Researcher: The target is an HMA domain-containing protein from Candidatus Lambdaproteobacteria.

Target sequence: MKNATLKVEKMKCGGCTSKVEGIAKEFGLAEAKASFETGLLELGFEGDPDLNQLAQKITQAGYPAQLG

Starting antibody Fv, numbered sequentially along each chain: VH: QVQLVQSGGEVKKPGASVKVSCKASGYISTTDVVSWVRQAPGQGLEWMGWIVFHKGTTNYEQKFQGRVTMTTDTSTGTAYMELRSLTSDDTAVYYCARKKKDLSAKKDIYGFSVWGQGTTVTVSS VL: DIQLTQSPDSLAVSLGERATINCKSSQSLLYELYNKDALAWYQQKPGQPPKLLIYWASDRFSGVPDRFSGSGSGTDFTLTISSLQAEDVAVYYCQQLYTPPYTFGGGTKVDIK

The two are predicted to dock like this:
């Protein structure tokens, strides 16, 4: 399993992290763990999903996100 | 096994400051968060705030904002909590605590599973 | 801020009998993706730090005896000790981890009747 991390802003509670994780799983990621404490989304996946596109979808949902 | 070992108890006068240390004995990841919790004699538990260990970002409970400073030293694996302008109401046992992370698990153990032994701070004239 | 109200403040239960402790949250603690609530239960004995018993409202932490169970959802939560033992005399706290500040309930002292 491959791993990556996104920086995700404006997550304030479990509702926010649940929504962000949900977007990642609908995108096809095997694992997604968001933390409003750290502002990080930790991802697990197979293959080569387009993580920049995922970051754009999370951003469009109101949570500015970027690789890194 | 991760353990949190805190500095020894202290006696302070009103108006002084106290700085409590909390040293982790194991690996500390970039995502680790340390919370500070206090308990006055005969009272319940009171969450004071957190610090993200490596990033150094903090979130303080409103009543401590302006009087508390939380820091970390990543080279020694140590978190610190400094409380200023002490009054007798600050007499308490101060704990550091954290969630245990398991990067292989689908979801984390979402509770404070690791606690320091506590540091008694007594504020008296 | 999310307030947690524990009841009762104290409880005396005969050895081997059931103890029931309630925690009510002023807001839902539901983490919708996992369908789990961000609520933890702790046991604290005199002179010791709190010990985690239950997380995600119903998940027993490693090494915690089977007689401890957590239930409830949304705003209403229960810790049950199915057969009270002498070593279970302690103060019990609930805590929400849904959003900071990570508030605790006021505690419930459990004694043997």
């Amino acid at each position: 399993m491959k791993n990556a991390t996104l920086k995700v802003e404006k997550m304030k509670c479990g509702g926010c992290t649940s929504k962000v994780e949900g977007i990642a799983k609908e995108f096809g990621l095997a694992e997604a763990k968001a933390s409003f404490e750290t502002g990080l989304l930790e991802l697990g996946f197979e293959g080569d999903p387009d993580l920049n596109q995922l970051a754009q979808k999370i951003t469009q949902a109101g949570y500015p996100a970027q690789l890194g | 096994q991760v353990q949190l070992v805190q500095s020894g108890g202290e006696v302070k006068k009103p108006g002084a400051s106290v700085k409590v240390s909390c040293k982790a004995s194991g690996y500390i990841s970039t995502t680790d968060v340390v919370s500070w919790v206090r308990q006055a004699p005969g009272q319940g538990l009171e969450w004071m705030g957190w610090i993200v260990f490596h990033k150094g970002t903090t979130n303080y409970e409103q009543k401590f904002q302006g009087r508390v400073t939380m820091t970390t030293d990543t080279s020694t694996g140590t978190a610190y909590m400094e409380l200023r302008s002490l009054t007798s109401d600050d007499t308490a046992v101060y704990y550091c605590a954290r969630k245990k992370k398991d990067l292989s698990a689908k979801k984390d153990i979402y509770g404070f599973s690791v606690w320091g032994q506590g540091t008694t701070v007594t504020v008296s004239s | 801020d999310i307030q947690l109200t524990q009841s009762p403040d104290s409880l005396a239960v005969s050895l081997g009998e059931r103890a029931t402790i309630n925690c009510k949250s002023s807001q839902s603690l539901l983490y919708e993706l996992y369908n789990k609530d961000a609520l933890a239960w702790y046991q604290q004995k005199p002179g010791q730090p709190p010990k985690l018993l239950i997380y995600w409202a119903s998940d027993r932490f490693s090494g915690v005896p089977d007689r401890f169970s957590g239930s409830g959802s949304g705003t209403d939560f229960t810790l049950t000790i199915s057969s009270l033992q002498a070593e279970d005399v302690a103060v019990y706290y609930c805590q929400q981890l849904y959003t900071p500040p990570y508030t605790f309930g006021g505690g419930t002292k459990v004694d043997i009747k």

Modeller: All structures and binding outcomes here are computed predictions, with no measurements behind them.

Researcher: Which direction does binding move with H:V33→I and L:Y31→W, in the heavy and light chains respectively?

Modeller: Downward, in the prediction. In the starting design, our reference, H:V33 rests against target E37 and L:Y31 against target G14. Both replacements add bulk and may crowd those spots, but the candidate has no reliable placement, so its contacts are unknown.

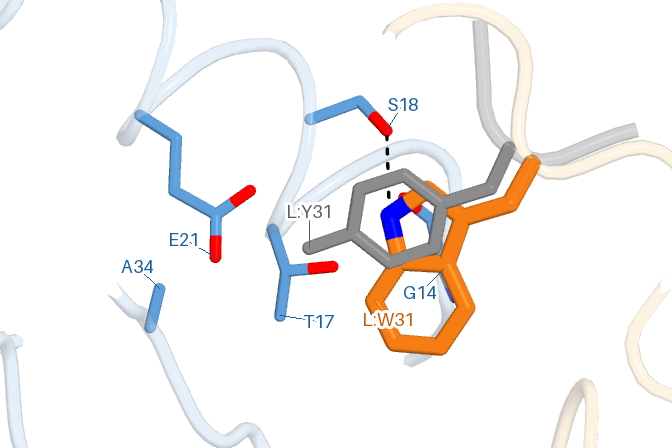
L:Y31→W near target G14, T17, S18 and E21, with the old side chain gray, the new one orange and target residues blue. Throughout, dashed lines are the polar contacts of just the one model drawn; only those that persist from model to model count as bonds in the text.

Researcher: Estimate whether H:T31→I, L:Y31→D and L:L33→Y together improve, impair or maintain binding.

Modeller: They likely impair it severely. H:T31 only grazes the target, while L:Y31 and L:L33 lie along its helix, with L:L33 against S18 and E21. An aspartate near that glutamate could be unwelcome, but without a dependable pose I cannot separate the three effects.

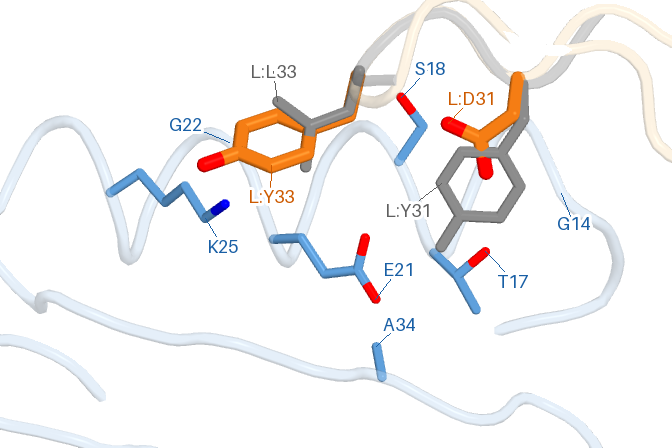
L:L33→Y and L:Y31→D overlaid on the earlier pose, near target G14, S18, E21 and K25.

Researcher: Would H:V33→L, H:V52→P and H:D102→Y strengthen the grip?

Modeller: No, the predicted grip is far weaker. The valines originally touch target E37 and T38, and H:D102 makes a backbone hydrogen bond to target K33. Proline could distort CDR-H2 and the larger side chains could crowd the interface, though no trustworthy structure emerges to show either.

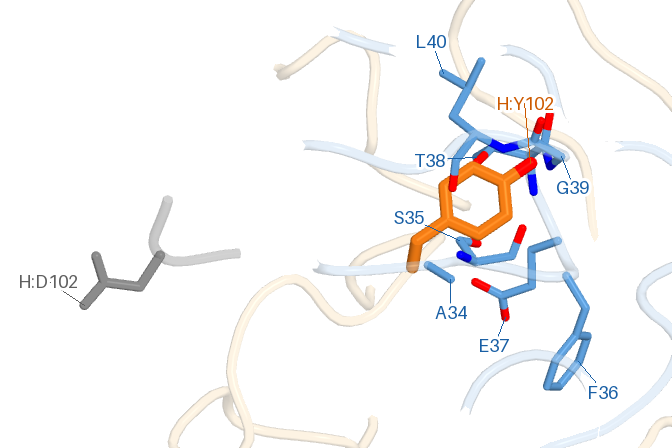
H:D102→Y overlaid on the earlier pose, near target A34, F36, E37 and T38.

Researcher: What do H:V52→Y and L:Y98→S do to binding?

Modeller: They weaken predicted binding sharply, leaving the placement uncertain. L:Y98 in CDR-L3 covers target C13 and G14 and hydrogen-bonds to the backbone of G14 and G15. Serine offers much less surface there, while tyrosine may be too large beside target T38.

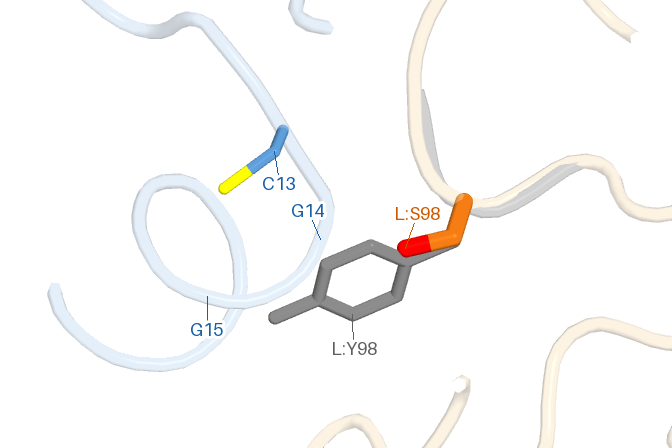
L:Y98→S overlaid on the earlier pose, beside target C13, G14 and G15.

Researcher: Is the L:Y31→K candidate worse at binding than the reference?

Modeller: Yes, it is predicted to be much worse, and this replacement acts alone. The tyrosine sits against target G14, where the lack of a side chain lets a flat ring approach closely. A flexible, charged lysine probably cannot fill that role, although its pose is unresolved.

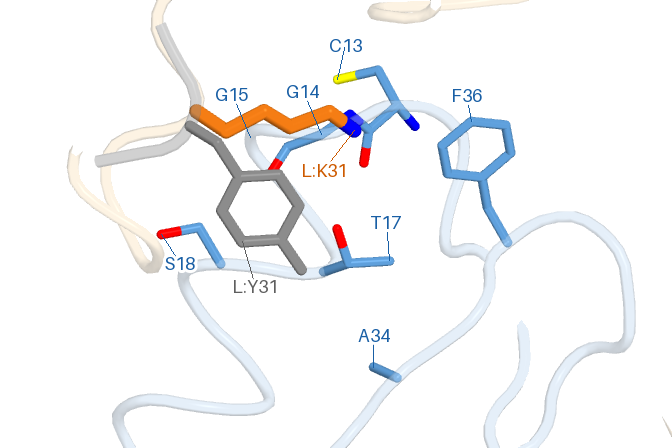
L:Y31→K overlaid on the earlier pose, near target G14, T17 and S18.

Researcher: Is the H:W50→K version a better binder than the reference?

Modeller: No, it is computed to be far poorer. H:W50 in CDR-H2 lies against target F36 and E37. Lysine might seem a good partner for the glutamate, yet the candidate finds no convincing binding position. I infer that the broad aromatic surface matters more than an added charge.

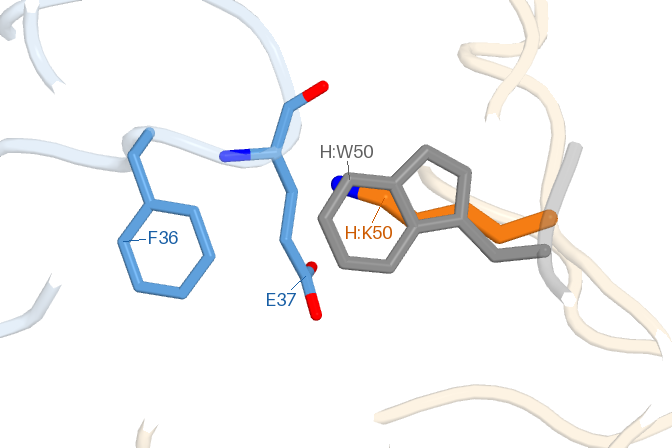
H:W50→K beside target F36 and E37.

Researcher: Which way does binding move with H:Y110→F?

Modeller: Nowhere; the prediction stays about flat. This CDR-H3 tyrosine only brushes target F36, and phenylalanine makes no consistent contact. The hydroxyl appears to contribute little, and the reference keeps its tyrosine.

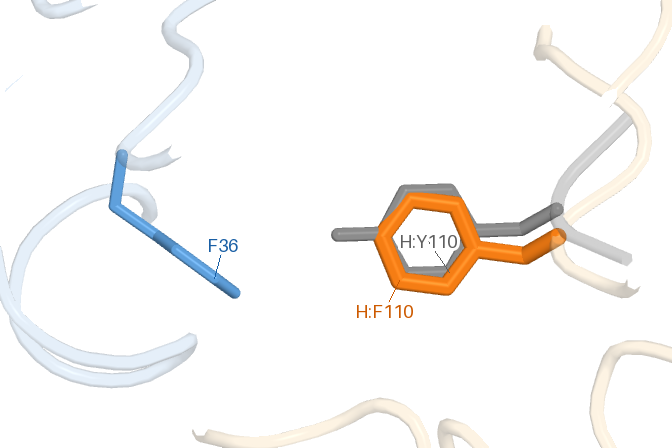
H:Y110→F near target F36.

Researcher: What is your estimate for H:T31→S, H:W50→H and L:L33→Q?

Modeller: They likely impair binding greatly, and no reliable pose remains. H:T31 is peripheral, but histidine shrinks the ring facing target F36, and glutamine puts a polar group where leucine meets target S18 and E21. Either loss of nonpolar surface could contribute.

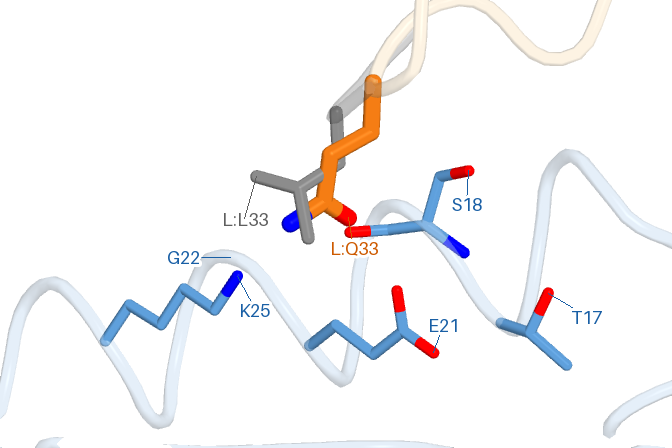
L:L33→Q near target S18, E21, G22 and K25.

Researcher: Would H:V33→I with H:L103→V tighten the hold?

Modeller: No, the modelled hold is much weaker. H:L103 has no lasting target contact to lose, whereas H:V33 touches target E37. Isoleucine there has now appeared in two poorer candidates, suggesting limited room. It is never tested alone, however, and this candidate's contacts cannot be established.

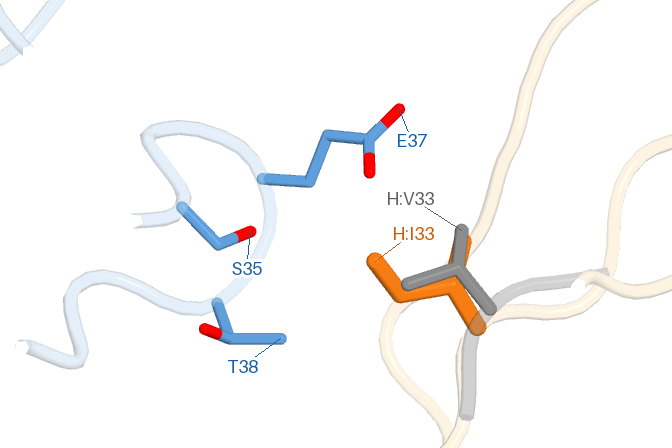
H:V33→I near target S35, E37 and T38.

Researcher: What do H:V52→R, L:L33→H and L:Y102→N do?

Modeller: They greatly weaken predicted binding. L:Y102 touches target F36 and E37 and hydrogen-bonds to the latter, a reach asparagine probably lacks. The other replacements put polar side chains into nonpolar slots beside target T38 and S18. With no credible pose, blame stays unassigned.

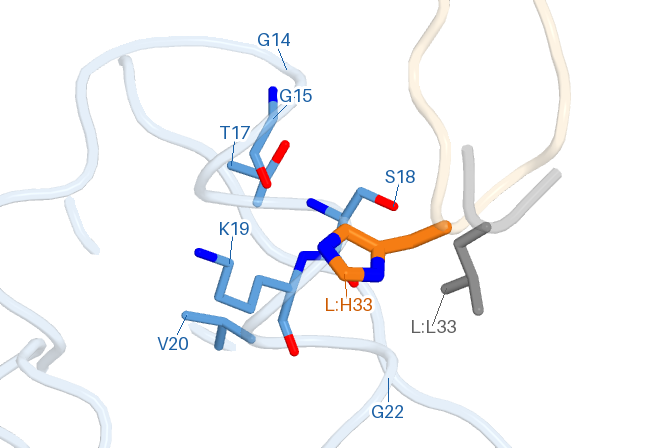
L:L33→H overlaid on the earlier pose, near target T17, S18 and G22.

Researcher: Is the candidate with H:T31→P, H:D108→S and L:T99→L worse than the reference?

Modeller: Yes, far worse by prediction, with its position unsettled. Serine cannot keep the salt bridge from H:D108 to target K33. Leucine lacks the hydroxyl of L:T99, which touches target C13 and hydrogen-bonds to the K12 backbone. Proline may also strain CDR-H1, so several explanations remain open.

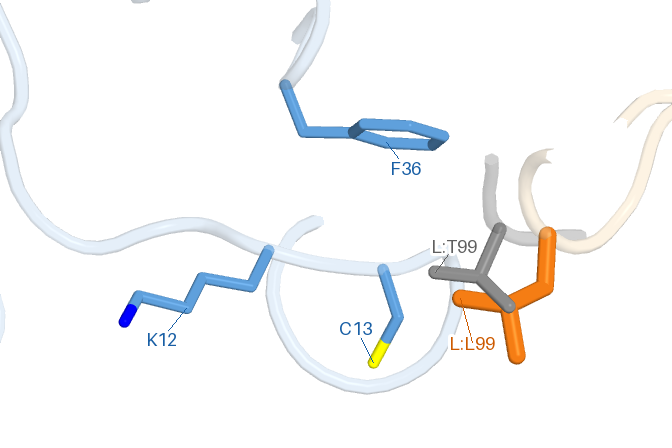
L:T99→L beside target K12, C13 and F36.

Researcher: Does L:Y98→W make a better binder than the reference?

Modeller: Yes, a far better one in the prediction. Tryptophan keeps the backbone hydrogen bond to target G14 and extends the ring's coverage from C13 and G14 to G15. The hydrogen bond to G15 disappears, while L:Y31 gains one to the target S18 backbone. The wider ring seems to suit this exposed glycine surface. This candidate becomes the reference.

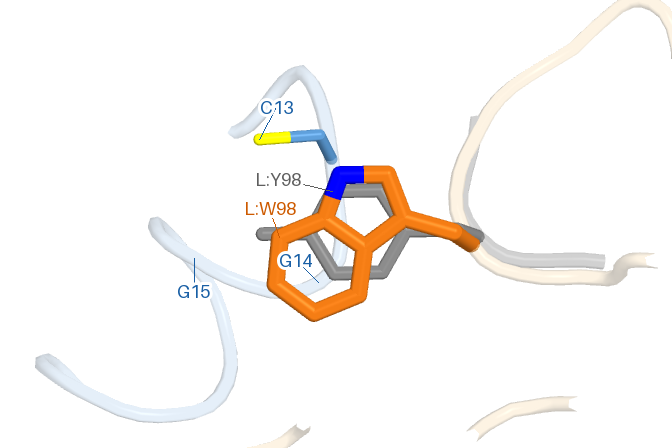
L:Y98→W beside target C13, G14 and G15.

Researcher: Where does binding go with L:P100→F?

Modeller: Predicted binding stays roughly level. Proline nestles against target F36, whereas the larger phenylalanine only skims it. Elsewhere, L:Y34 gains a hydrogen bond to target E21, perhaps offsetting that loss. The reference keeps proline.

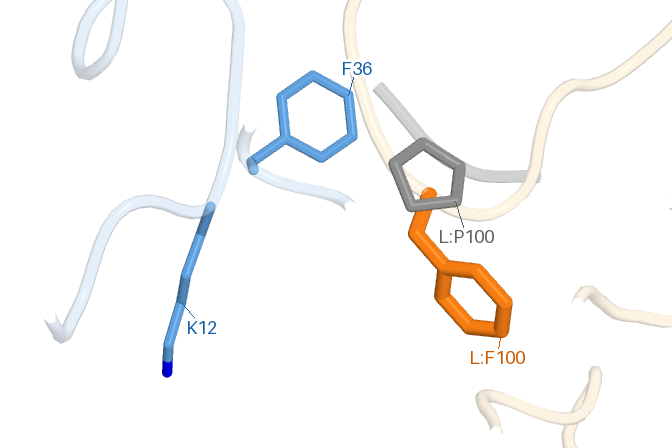
L:P100→F near target K12 and F36.

Researcher: Do you expect H:D102→T and L:L33→F to improve, impair or maintain binding?

Modeller: They likely improve it. Phenylalanine preserves leucine's backbone hydrogen bond to target S18 and its contacts with S18, E21 and G22, then reaches further along the helix to K25. H:D102 has no stable contact in the current reference, and threonine lightly touches target K33. H:A105 also comes against target E31. The ring's reach is a plausible cause, though neither replacement is isolated. Both enter the reference.

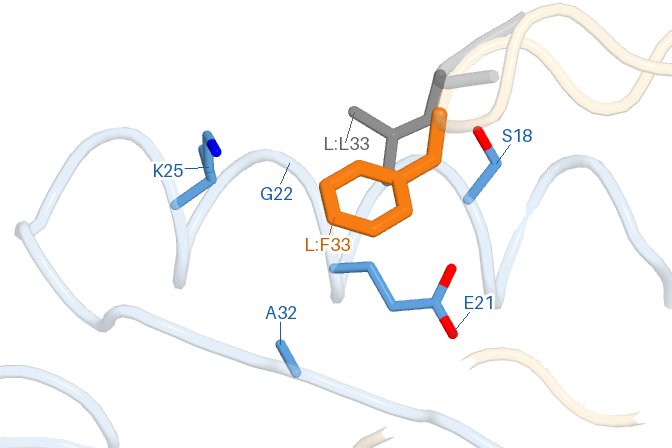
L:L33→F near target S18, E21, G22 and K25.

Researcher: Would H:V33→G and L:Y34→L strengthen the grip?

Modeller: No, they are predicted to weaken it greatly. Glycine removes the side chain touching target E37, and leucine replaces a ring at the fringe of target E21 and A32. A cavity or loss of loop support is possible, but the pose is too uncertain to tell.

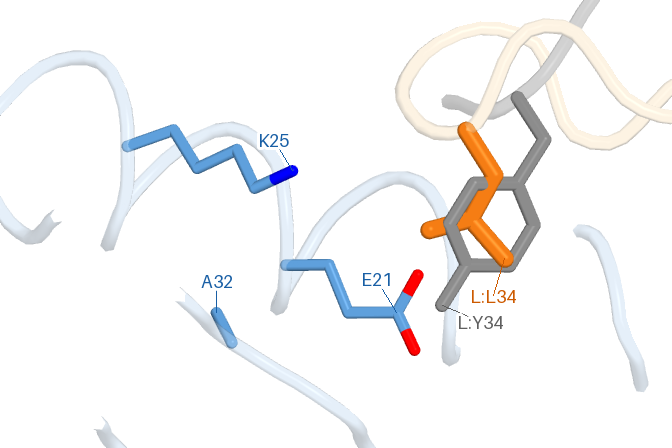
L:Y34→L near target E21, K25 and A32.

Researcher: What does H:L103→F do by itself?

Modeller: It weakens computed binding substantially. Leucine just grazes target K33, and phenylalanine has no persistent contact. So small a change in contacts does not explain the drop.

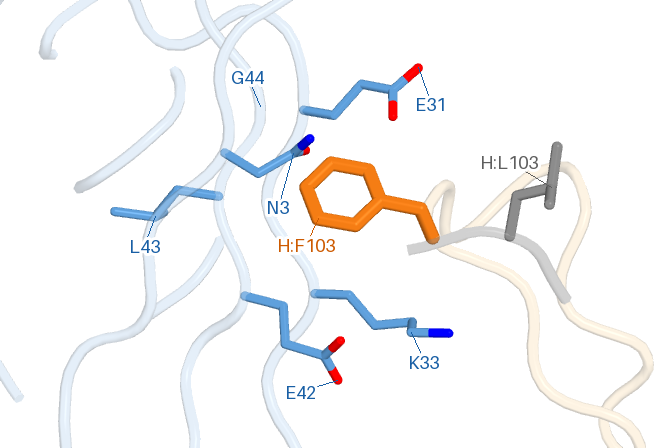
H:L103→F near target E31, K33 and E42.

Researcher: Is L:F33→N worse than the reference?

Modeller: Yes, the prediction is much worse. Asparagine still touches target S18 and hydrogen-bonds to its backbone and to E21, but loses the ring's coverage of E21, G22 and K25. H:A105 and H:D108 also lose their snug contacts with target E31 and K33. Polar bonding apparently cannot make up for broad contact along this helix.

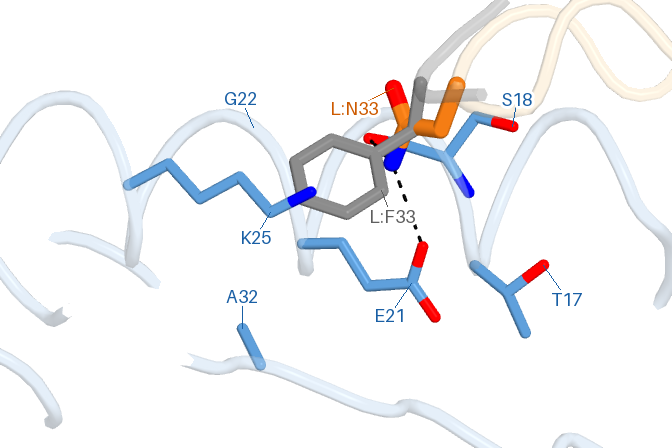
L:F33→N near target S18, E21, G22 and K25.

Researcher: Is the version with H:T102→V, H:L103→F and L:T99→A a better binder than the reference?

Modeller: Yes, it is predicted to be better, and all three replacements are kept. H:V102 forms a backbone hydrogen bond to target K33, which threonine only brushed. L:A99 stays against target C13 but gives up the hydrogen bond to the K12 backbone. H:F103 still lacks a steady contact and was harmful alone, so its effect may depend on its neighbours, or the other replacements may outweigh it.

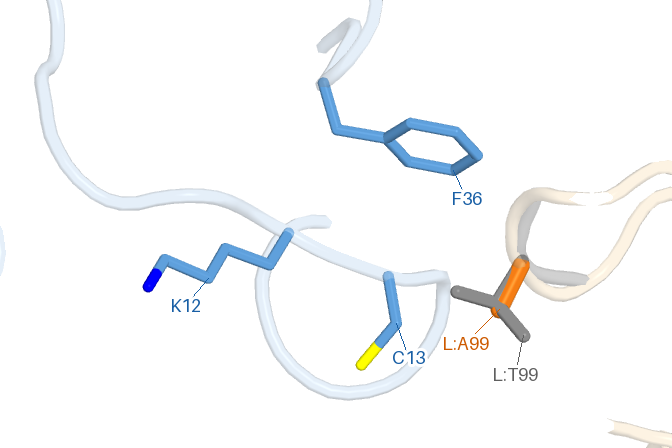
L:T99→A beside target K12, C13 and F36.

Researcher: Which design is best overall?

Modeller: That last candidate, with a confidently modelled interface and far better predicted binding than the start. It carries H:D102→V, H:L103→F, L:L33→F, L:Y98→W and L:T99→A.

Its sequence is: VH: QVQLVQSGGEVKKPGASVKVSCKASGYISTTDVVSWVRQAPGQGLEWMGWIVFHKGTTNYEQKFQGRVTMTTDTSTGTAYMELRSLTSDDTAVYYCARKKKVFSAKKDIYGFSVWGQGTTVTVSS VL: DIQLTQSPDSLAVSLGERATINCKSSQSLLYEFYNKDALAWYQQKPGQPPKLLIYWASDRFSGVPDRFSGSGSGTDFTLTISSLQAEDVAVYYCQQLWAPPYTFGGGTKVDIK

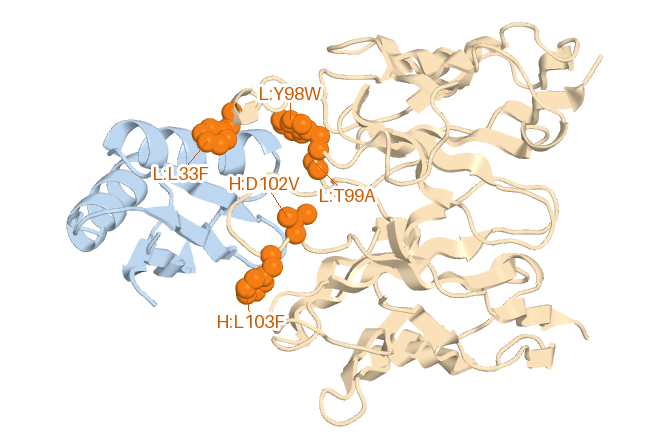
The whole final complex, with the target pale blue, the binder pale orange and side chains that differ from the start as orange spheres.

Researcher: What does this target want from a binder?

Modeller: The predictions favor broad aromatic surfaces along the target's helix and the loop leading into it. L:W98, the clearest single gain, covers C13 through G15. L:F33 spans S18 to K25, and L:Y31 lies along G14 to E21, hydrogen-bonding to T17 and E21. Beside C13, the small L:A99 is enough.

Around target F36, E37 and T38, they favor keeping the rings of H:W50 and L:Y102, with compact H:V33, H:V52 and L:P100. CDR-H3 supplies complementary charges: H:K99 pairs with target E37, H:K101 with E42 despite lying near the like-charged K33, and H:D108 with K33, which H:V102 also holds through a backbone hydrogen bond.

They disfavor lysine at H:W50 or L:Y31, asparagine at L:F33, and H:L103→F without its accompanying replacements. Resizing H:V33 or replacing H:V52 also looks risky, although that evidence comes only from combined replacements.